Which surface does the binder cover? As modelled, it is a patch on a c-type cytochrome from Leptothrix ochracea, where oily side chains sit among charged ones on helices and neighboring loops. Proteins of this family carry a covalently attached heme and pass electrons along. The binder is a nanobody, a single antibody domain that reaches its target mainly through three loops: CDR1, CDR2 and CDR3.

The target, possibly one domain of a longer protein: MSSIFSIRSATTRTLMVGVLGSVALLGSTASWSLDASAAEALARRNNCFKCHSSSGSGEAPPFKVLAAKYKGKAEAPDHLLKHLKTAPKVKAKDSEDEEEHLIIKAKDDADISNLVAWILAQ

The starting nanobody: QVQLVESGGGLVQAGGSLRLSCAASGSISDIISMGWYRQAPGKERELVAAIFPIVGTAYYADSVKGRFTISRDNAKNTVYLQMNSLKPEDTAVYYCAAGTISSFKKYWGQGTQVTVSS

In silico complex, binder last:
Amino acid sequence: MSSIFSIRSATTRTLMVGVLGSVALLGSTASWSLDASAAEALARRNNCFKCHSSSGSGEAPPFKVLAAKYKGKAEAPDHLLKHLKTAPKVKAKDSEDEEEHLIIKAKDDADISNLVAWILAQ
Amino acid sequence: QVQLVESGGGLVQAGGSLRLSCAASGSISDIISMGWYRQAPGKERELVAAIFPIVGTAYYADSVKGRFTISRDNAKNTVYLQMNSLKPEDTAVYYCAAGTISSFKKYWGQGTQVTVSS
Repeated sequence: MSSIFSIRSATTRTLMVGVLGSVALLGSTASWSLDASAAEALARRNNCFKCHSSSGSGEAPPFKVLAAKYKGKAEAPDHLLKHLKTAPKVKAKDSEDEEEHLIIKAKDDADISNLVAWILAQ
Repeated sequence: QVQLVESGGGLVQAGGSLRLSCAASGSISDIISMGWYRQAPGKERELVAAIFPIVGTAYYADSVKGRFTISRDNAKNTVYLQMNSLKPEDTAVYYCAAGTISSFKKYWGQGTQVTVSS
């Protein structure tokens, strides 16, 4: 009774009249995989690179620098998630002033999870 | 809503091995981190190993580095802890934990007992 089934047989489509409730299992594709294109698109829609410029010229560190900062830290995904969803106070680079971080706008939480993973993989 | 079910605990002689499993169900796409914690009697719960399932990056406590391996099977939404070269000091209740996007608190499994006899 494996929850993972080899329904990857979609390569050979056979029409089955009278197939029972087996069809309900075809929708279970929720799994952990990184979609870098989707992550970049979400970052652009939320203007992340305005502050997190890849050149380092923006008011916030490039994502590559953030990924390096969090390397080896088990709490990094939870911290980044909170950062994106709660508008914490942050200091701009070389400034004493605090500003609220942007709250990310996304269609669903899976998109945010994918973005966090993408940032940490930079 | 995430549910976590641990399995694989038991009694083993020092130097032996066990493999713990933690199967996740519910809002799987919400999970961004998973890990194993352990709590020995009279001690605080401590992190043993963690993984970011989407990218597979793993972290280990110093006390288990080189002996324990955390891994994932994303098709089964399951995280494993392979525990090798077990020592009596590894005796504890091992808890699976998950961090999610929709909640800032961790979800916890019920725990599985690991006992290493000398």

Where is that patch? On the target's helices it takes in Pro77, Asp78, Leu81, Lys82, Lys85, Asp109, Ala110, Ser113, Asn114, Val116, Ala117 and Leu120; on its loops, Trp32, Ser33, Leu34, Gly72, Lys73, Ala74 and Thr86. Numbers run straight along each chain.

How sure is any of this? Every structure and every effect on binding here is computed, not measured. The starting design has no reliable modelled placement on the target, so its contacts cannot be listed. Each round edits the best design so far, and edits carry forward only when the result is predicted to be an improvement.

## Round 1: Phe52Met/Pro53Val

What happens when two neighbors in CDR2 change together, aromatic Phe52 to flexible methionine and rigid Pro53 to valine? What the old pair touches is unknown.

The double edit is predicted to destabilize the complex, so the best design so far stays as it was. The new side chains have no dependable placement either. Both remain oily, so lost greasiness is an unlikely cause, and the contacts offer no other.

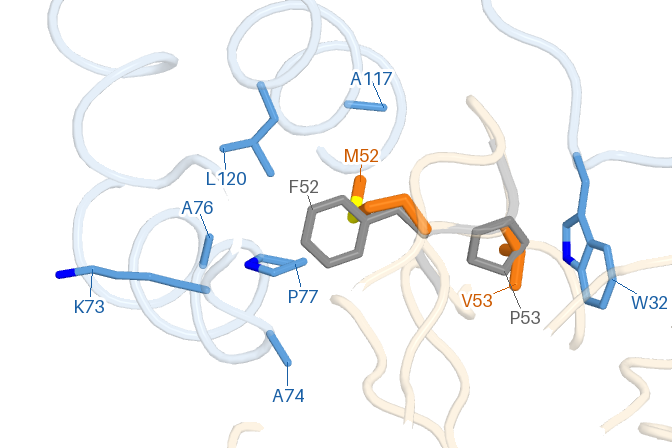
Phe52Met/Pro53Val in close-up, old side chains gray, new ones orange and target residues blue, including Pro77, Ala117 and Leu120. The close-ups each come from a single predicted structure, whose polar contacts are dashed; the text follows the consensus of the predictions, so the two can differ.

## Round 2: Ile32Lys

Can CDR1 take a positive charge where it now has an oily side chain? The edit replaces Ile32 with lysine; the isoleucine's own contacts are not resolved.

Lysine at 32 is predicted to destabilize the complex, and the edit is dropped. No trustworthy contacts appear for Lys32. A long charged chain is a poor stand-in for a compact oily one, which may be the reason.

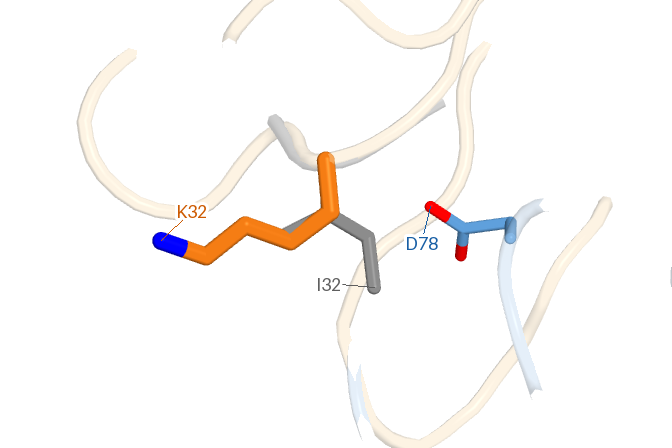
Ile32Lys beside target Asp78, with the old binder laid onto the new pose.

## Round 3: Val55Trp/Tyr59Asn

Does CDR2 gain from a large aromatic at one position while giving one up at another? Val55 becomes tryptophan and Tyr59 becomes asparagine, both starting from undefined contacts.

Together they are predicted to destabilize the complex; the best design so far is unchanged. The model does not place the new residues securely, so the fault could lie with the added bulk at 55, the lost aromatic ring at 59, or both.

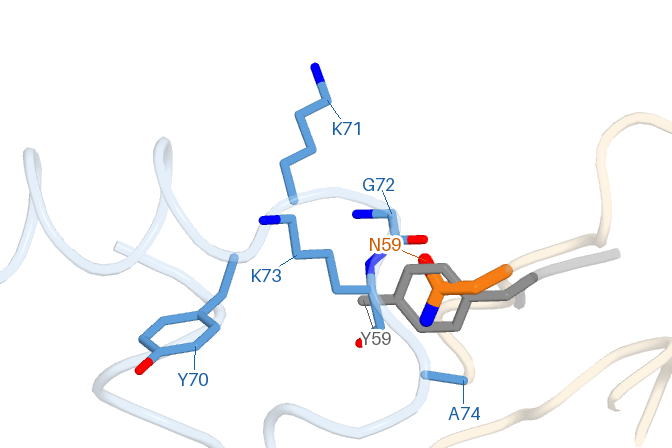
Tyr59Asn in close-up with target Tyr70, Lys71, Gly72, Lys73 and Ala74.

## Round 4: Gly99Ser/Ser102Phe

What if CDR3 becomes bulkier at two points? Gly99 gains a small polar side chain as serine, and small Ser102 becomes phenylalanine. Neither old residue has a known partner on the target.

The prediction is again a destabilized complex, and neither edit is kept. With no clear contacts afterwards, the pair cannot be separated. One possibility is that the loop has little room for the large ring.

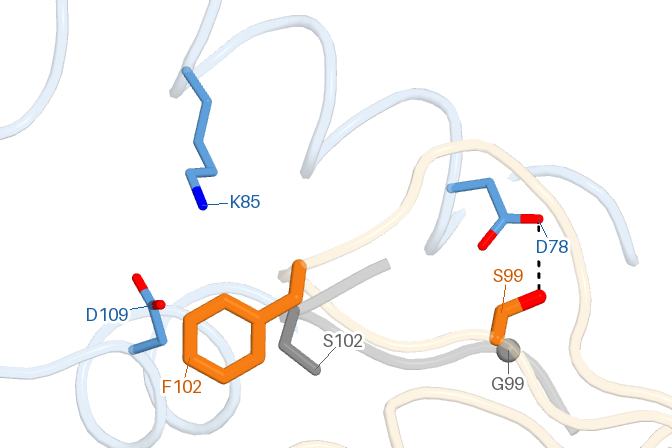
Gly99Ser/Ser102Phe in close-up with target Asp78, Lys85 and Asp109.

## Round 5: Tyr59Pro

How much does Tyr59, in CDR2, matter by itself? Here it alone changes, to proline, which is smaller, has no aromatic ring and stiffens the backbone. The tyrosine's contacts are still unsettled.

Proline is predicted to destabilize the complex, leaving the best design so far in place. Its contacts are undefined too. Losing the ring is a plausible cause, though proline's stiffness could contribute.

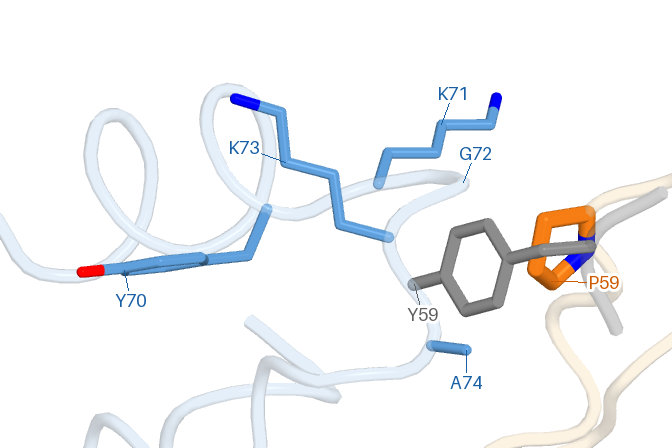
Tyr59Pro in close-up with target Tyr70, Lys71, Gly72, Lys73 and Ala74.

## Round 6: Ile28Thr/Val55Asn

Can two oily residues be made polar at once? Ile28 in CDR1 becomes threonine and Val55 in CDR2 becomes asparagine, again with no established contacts to lose.

The pair is predicted to leave the complex about as stable as before, so nothing carries forward. The new contacts are also unclear. Perhaps neither position relies heavily on an oily side chain, though two opposing effects could also cancel.

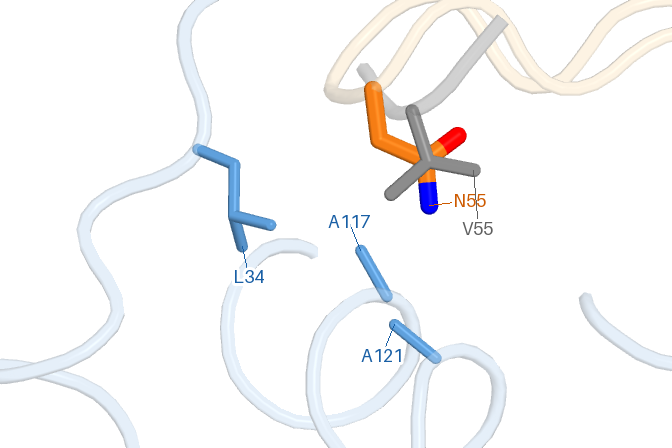
Val55Asn in close-up with target Leu34, Ala117 and Ala121.

## Round 7: Phe52Tyr/Ile101Gln

What does added polarity do in CDR2 and CDR3 together? Phe52 gains a hydroxyl as tyrosine, while oily Ile101 becomes glutamine. The model does not settle what either original touches.

These edits are predicted to destabilize the complex and are set aside. The replacements lack a firm placement as well. Both make the surface more polar, which may not suit an oily patch, but the share of each is unknown.

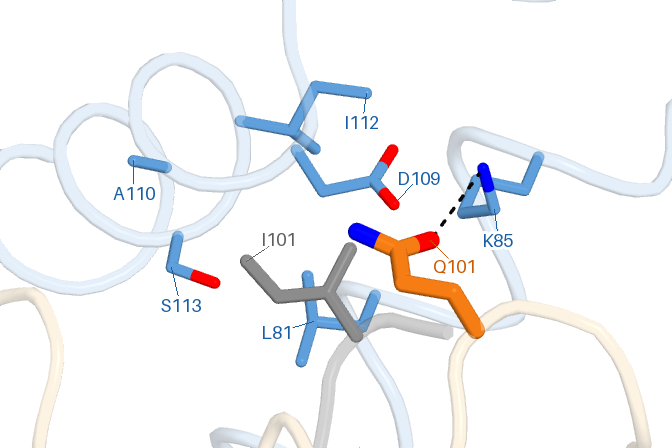
Ile101Gln in close-up with target Leu81, Lys85, Asp109, Ala110, Ile112 and Ser113.

## Round 8: Tyr59Phe/Phe104Tyr

Does it matter which of two aromatic positions carries the hydroxyl? Tyr59 in CDR2 loses it, becoming phenylalanine, and Phe104 in CDR3 gains it, becoming tyrosine. Their starting contacts are unresolved.

The exchange is predicted to destabilize the complex; the best design so far stands. Both rings survive, so the hydroxyls are the likely issue, but unresolved new contacts leave open which one.

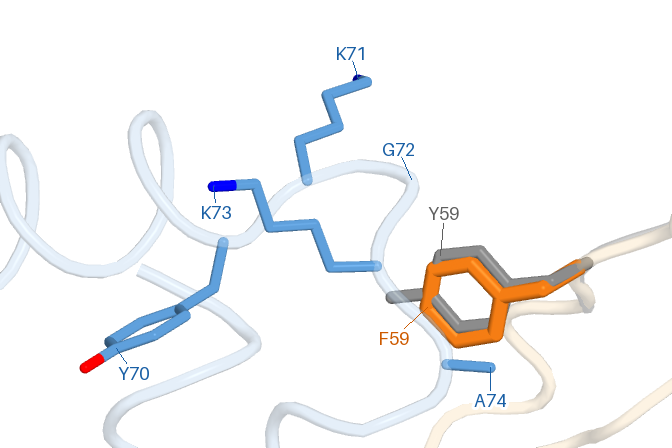
Tyr59Phe in close-up with target Tyr70, Lys71, Gly72, Lys73 and Ala74.

## Round 9: Pro53Glu/Tyr59Phe

Could a negative charge in CDR2 help near a lysine-bearing target? Pro53 becomes glutamate, alongside Tyr59Phe once more. Neither original has defined contacts.

This combination, too, is predicted to destabilize the complex, and it is not kept. No reliable contact shows the glutamate meeting a lysine. Tyr59Phe has now appeared in two unfavorable pairs, which hints that the hydroxyl is useful without isolating it.

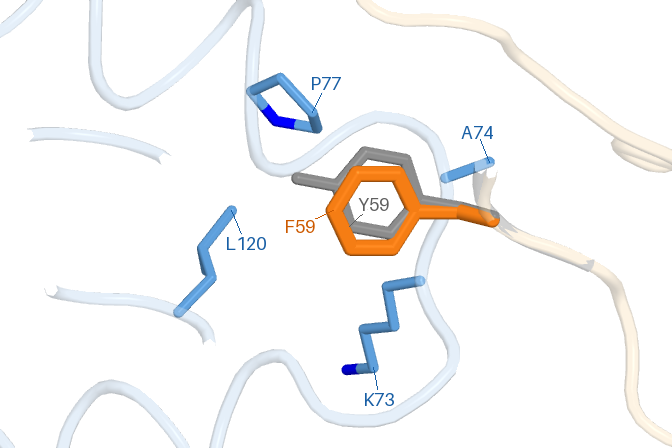
Tyr59Phe in close-up with target Lys73, Ala74, Pro77 and Leu120, the old binder laid onto the new pose.

## Round 10: Ser33His

Is there room for a larger polar side chain at position 33 of CDR1? Small Ser33 becomes histidine, alone; the serine's contacts are not yet known.

Histidine is predicted to destabilize the complex, so serine remains. Its own contacts are equally uncertain. Both residues are polar, so the ring's extra size is the likelier problem.

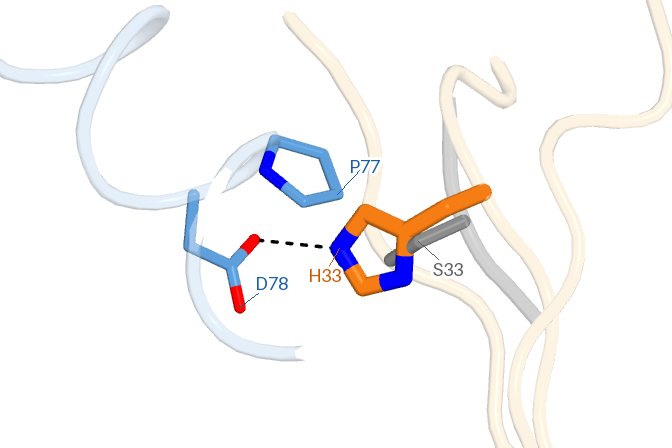
Ser33His in close-up with target Pro77 and Asp78.

## Round 11: Ile31Tyr/Phe52Met

What if methionine returns at position 52, this time with a change in CDR1? Ile31 becomes tyrosine and Phe52 becomes methionine, with Pro53 left alone. Contacts for both originals remain undefined.

The pair is predicted to stabilize the complex strongly, and it becomes the best design so far. Met52 now lies against target Pro77, Val116 and Ala117, where an oily, flexible chain fits plausibly. Tyr31 makes no lasting contact, so its part is unexplained; no round separates the two.

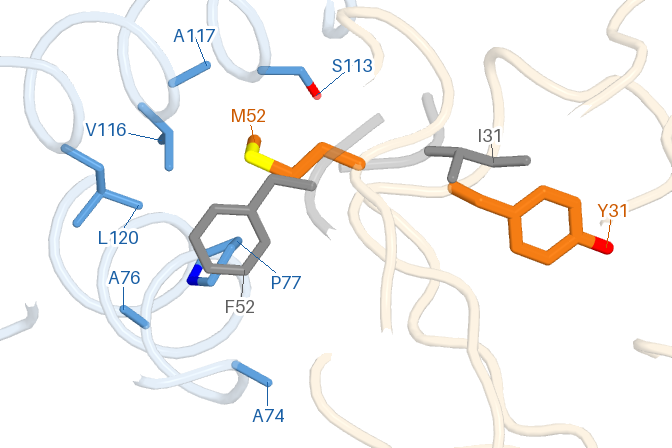
Ile31Tyr/Phe52Met in close-up with target residues including Pro77, Val116 and Ala117.

## Round 12: Thr57Ala

Does a residue at the edge of the contact area matter? Thr57, in CDR2, only grazes target Ala117, and it becomes alanine, losing its hydroxyl and some size.

Alanine is predicted to destabilize the complex, and threonine stays. Ala57 has no lasting contact, and nearby Tyr59 loses its packing against target Gly72 and Lys73. The small trim may therefore act mostly through its neighbor.

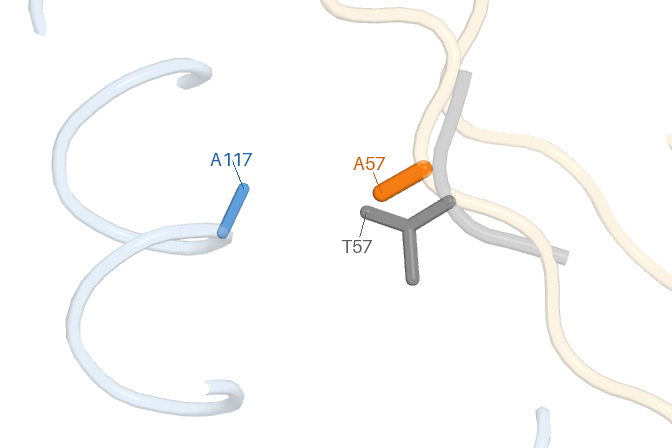
Thr57Ala in close-up with target Ala117.

## Round 13: Ile32Trp

Would a much larger oily side chain fill the site of Ile32 better? In CDR1, this isoleucine nestles against target Pro77, Asp78, Leu81 and Ser113; the edit makes it tryptophan.

The result is predicted to be strongly destabilizing, so Ile32 is retained. Trp32 has no dependable placement. Since tryptophan is also oily, excess size is the likely reason.

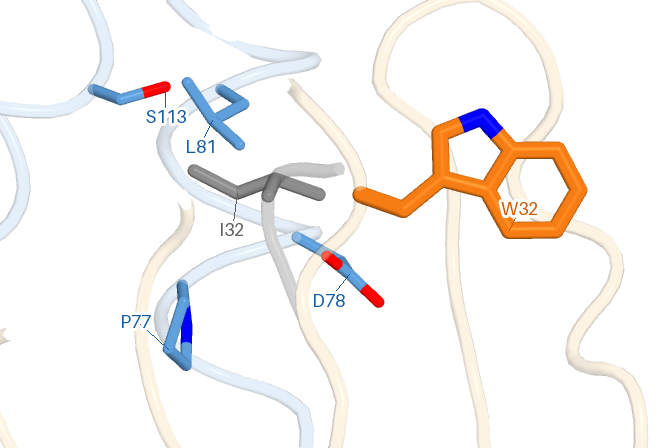
Ile32Trp in close-up with target Pro77, Asp78, Leu81 and Ser113.

## Round 14: Ser33Thr/Val55Asn

Can position 33 grow by a single methyl group while position 55 turns polar? Binder Ser33 hydrogen-bonds to target Asp78. Val55, in CDR2, rests on target Ser33, Leu34 and Ala117. They become threonine and asparagine.

Together they are predicted to stabilize the complex, and both carry forward. Thr33 keeps the hydrogen bond and adds packing against Pro77, a likely benefit of its methyl. Asn55 has only light contact with target Trp32, Leu34 and Ala117. Elsewhere, Ile54 gains Asn114 and Ile101 gains Ser113, while Met52 loses Val116. The credit stays shared.

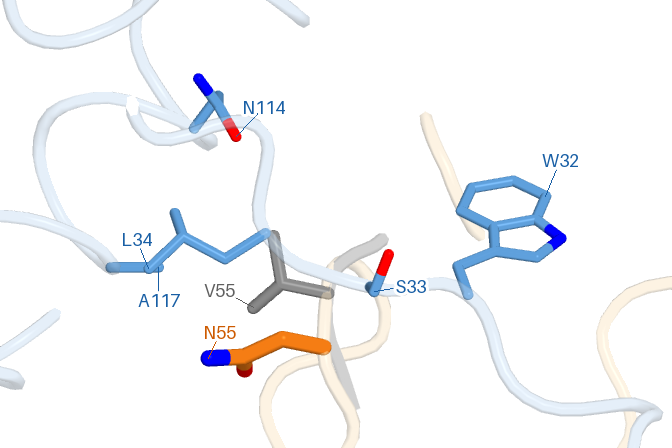
Val55Asn in close-up with target Trp32, Ser33, Leu34, Asn114 and Ala117.

## Round 15: Ile32His/Gly56Asn

Can a polar ring replace Ile32 if it finds hydrogen bonds? The isoleucine packs against target Pro77, Leu81, Ser113 and Val116, while Gly56 in CDR2 touches nothing steadily. They become histidine and asparagine.

The pair is predicted to destabilize the complex, and the best design so far holds. Yet His32 retains that packing, adds Asp78, and hydrogen-bonds to Ser113 and the backbone of Pro77. Placing a polar ring against oily neighbors may cost more than those bonds return, although Asn56, still without contact, could contribute.

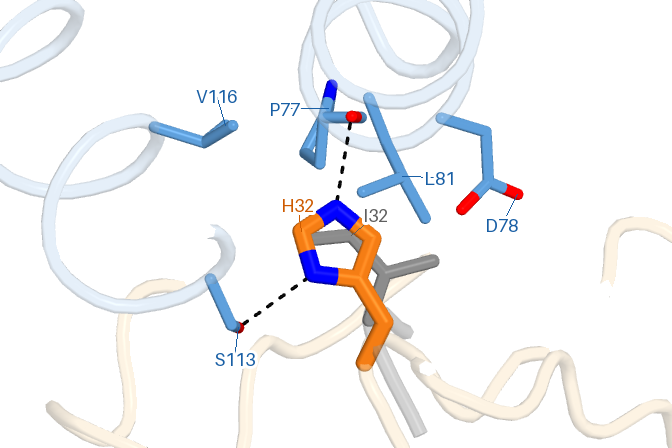
Ile32His in close-up with target Pro77, Asp78, Leu81, Ser113 and Val116.

## Round 16: Phe104Leu

Is an aromatic ring needed at position 104? Phe104, in CDR3, packs against target Leu81, Lys82, Lys85 and Thr86. Leucine is smaller and still oily.

Leucine is predicted to stabilize the complex and joins the best design so far. It gives up Thr86 but keeps the other three contacts. Ile32 regains Asp78, and the backbone of Ser102 now hydrogen-bonds to Lys85. The smaller side chain may let the loop settle closer.

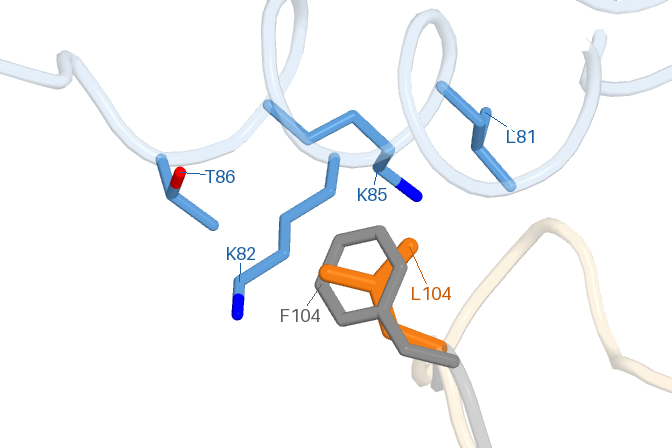
Phe104Leu in close-up with target Leu81, Lys82, Lys85 and Thr86.

## Round 17: Ile32His/Gly56Asn

Does this pair behave differently now that Leu104 is present? Ile32 touches target Pro77, Asp78, Leu81, Ser113 and Val116; Gly56 still has no steady partner.

This time the edits are predicted to destabilize the complex strongly, and they are not kept. His32 forms the same two hydrogen bonds but loses Asp78. Tyr59 also loses Gly72 and Lys73, and Ser102 its backbone bond to Lys85. Again, polarity in an oily spot is a reasonable but unisolated explanation.

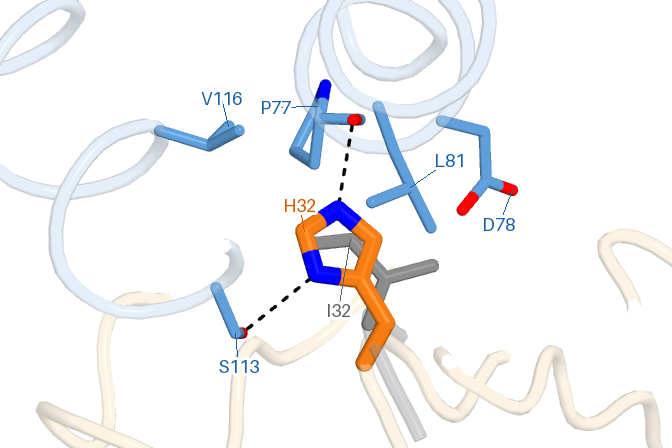
Ile32His in close-up with target Pro77, Asp78, Leu81, Ser113 and Val116.

## Round 18: Thr33His/Ser102Ile

What if both a CDR1 and a CDR3 contact point become bulkier? Thr33 packs on target Pro77 and hydrogen-bonds to Asp78; Ser102 bonds to Lys85 through its backbone. They become histidine and isoleucine.

The double edit is predicted to destabilize the complex strongly, so both originals stay. Neither new residue is placed reliably. Added size at two snug points could be to blame, but the edits are not separated.

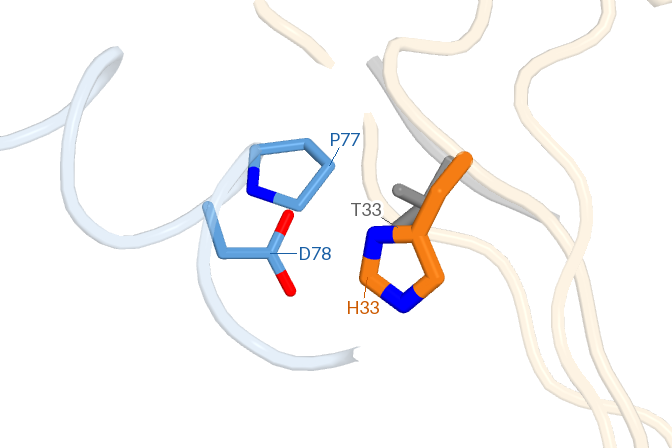
Thr33His in close-up with target Pro77 and Asp78.

## The design that remains

Which design is the overall best? It is the one from round 16, carrying Ile31Tyr, Ser33Thr, Phe52Met, Val55Asn and Phe104Leu, and it is predicted to bind far better than the start.

The final nanobody: QVQLVESGGGLVQAGGSLRLSCAASGSISDYITMGWYRQAPGKERELVAAIMPINGTAYYADSVKGRFTISRDNAKNTVYLQMNSLKPEDTAVYYCAAGTISSLKKYWGQGTQVTVSS

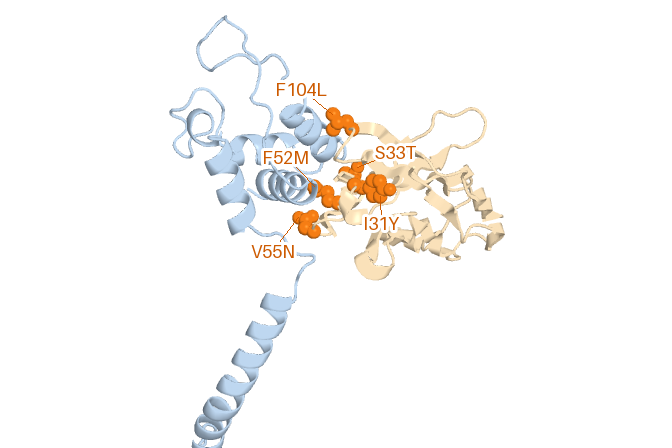
The whole final complex, target pale blue and binder pale orange, with side chains that differ from the start as orange spheres.

## What this target wants

Which positions carry the interface, and with what chemistry? The predictions favor a compact oily residue at 32, against Pro77, Leu81 and Val116: lysine and tryptophan each fare worse alone, and histidine does so twice beside Gly56Asn. At 33 they favor a small hydroxyl residue near Asp78; histidine loses alone and in a pair.

In CDR2, methionine at 52 suits Pro77 and Ala117, but its outcome depends on its partners. Ile54 packs on Ser113 and Asn114. Tyr59 is best left alone, since every replacement tried is unfavorable, though only proline was tested singly. Asparagine at 55 is tolerated, its benefit unproven.

In CDR3, Ile101 packs on Leu81, Asp109 and Ser113, and leucine at 104 suits Leu81 and the lysines. The backbones of Ile101 and Ser102 bond to Lys85, so bulk at 102 looks risky, though it was tried only in pairs. Framework Arg72 adds a hydrogen bond to the backbone of Trp32.

What should a designer avoid? The predictions disfavor oversized or charged side chains in the snug CDR1 pocket, and they warn against counting hydrogen bonds alone: His32 gains two and still loses.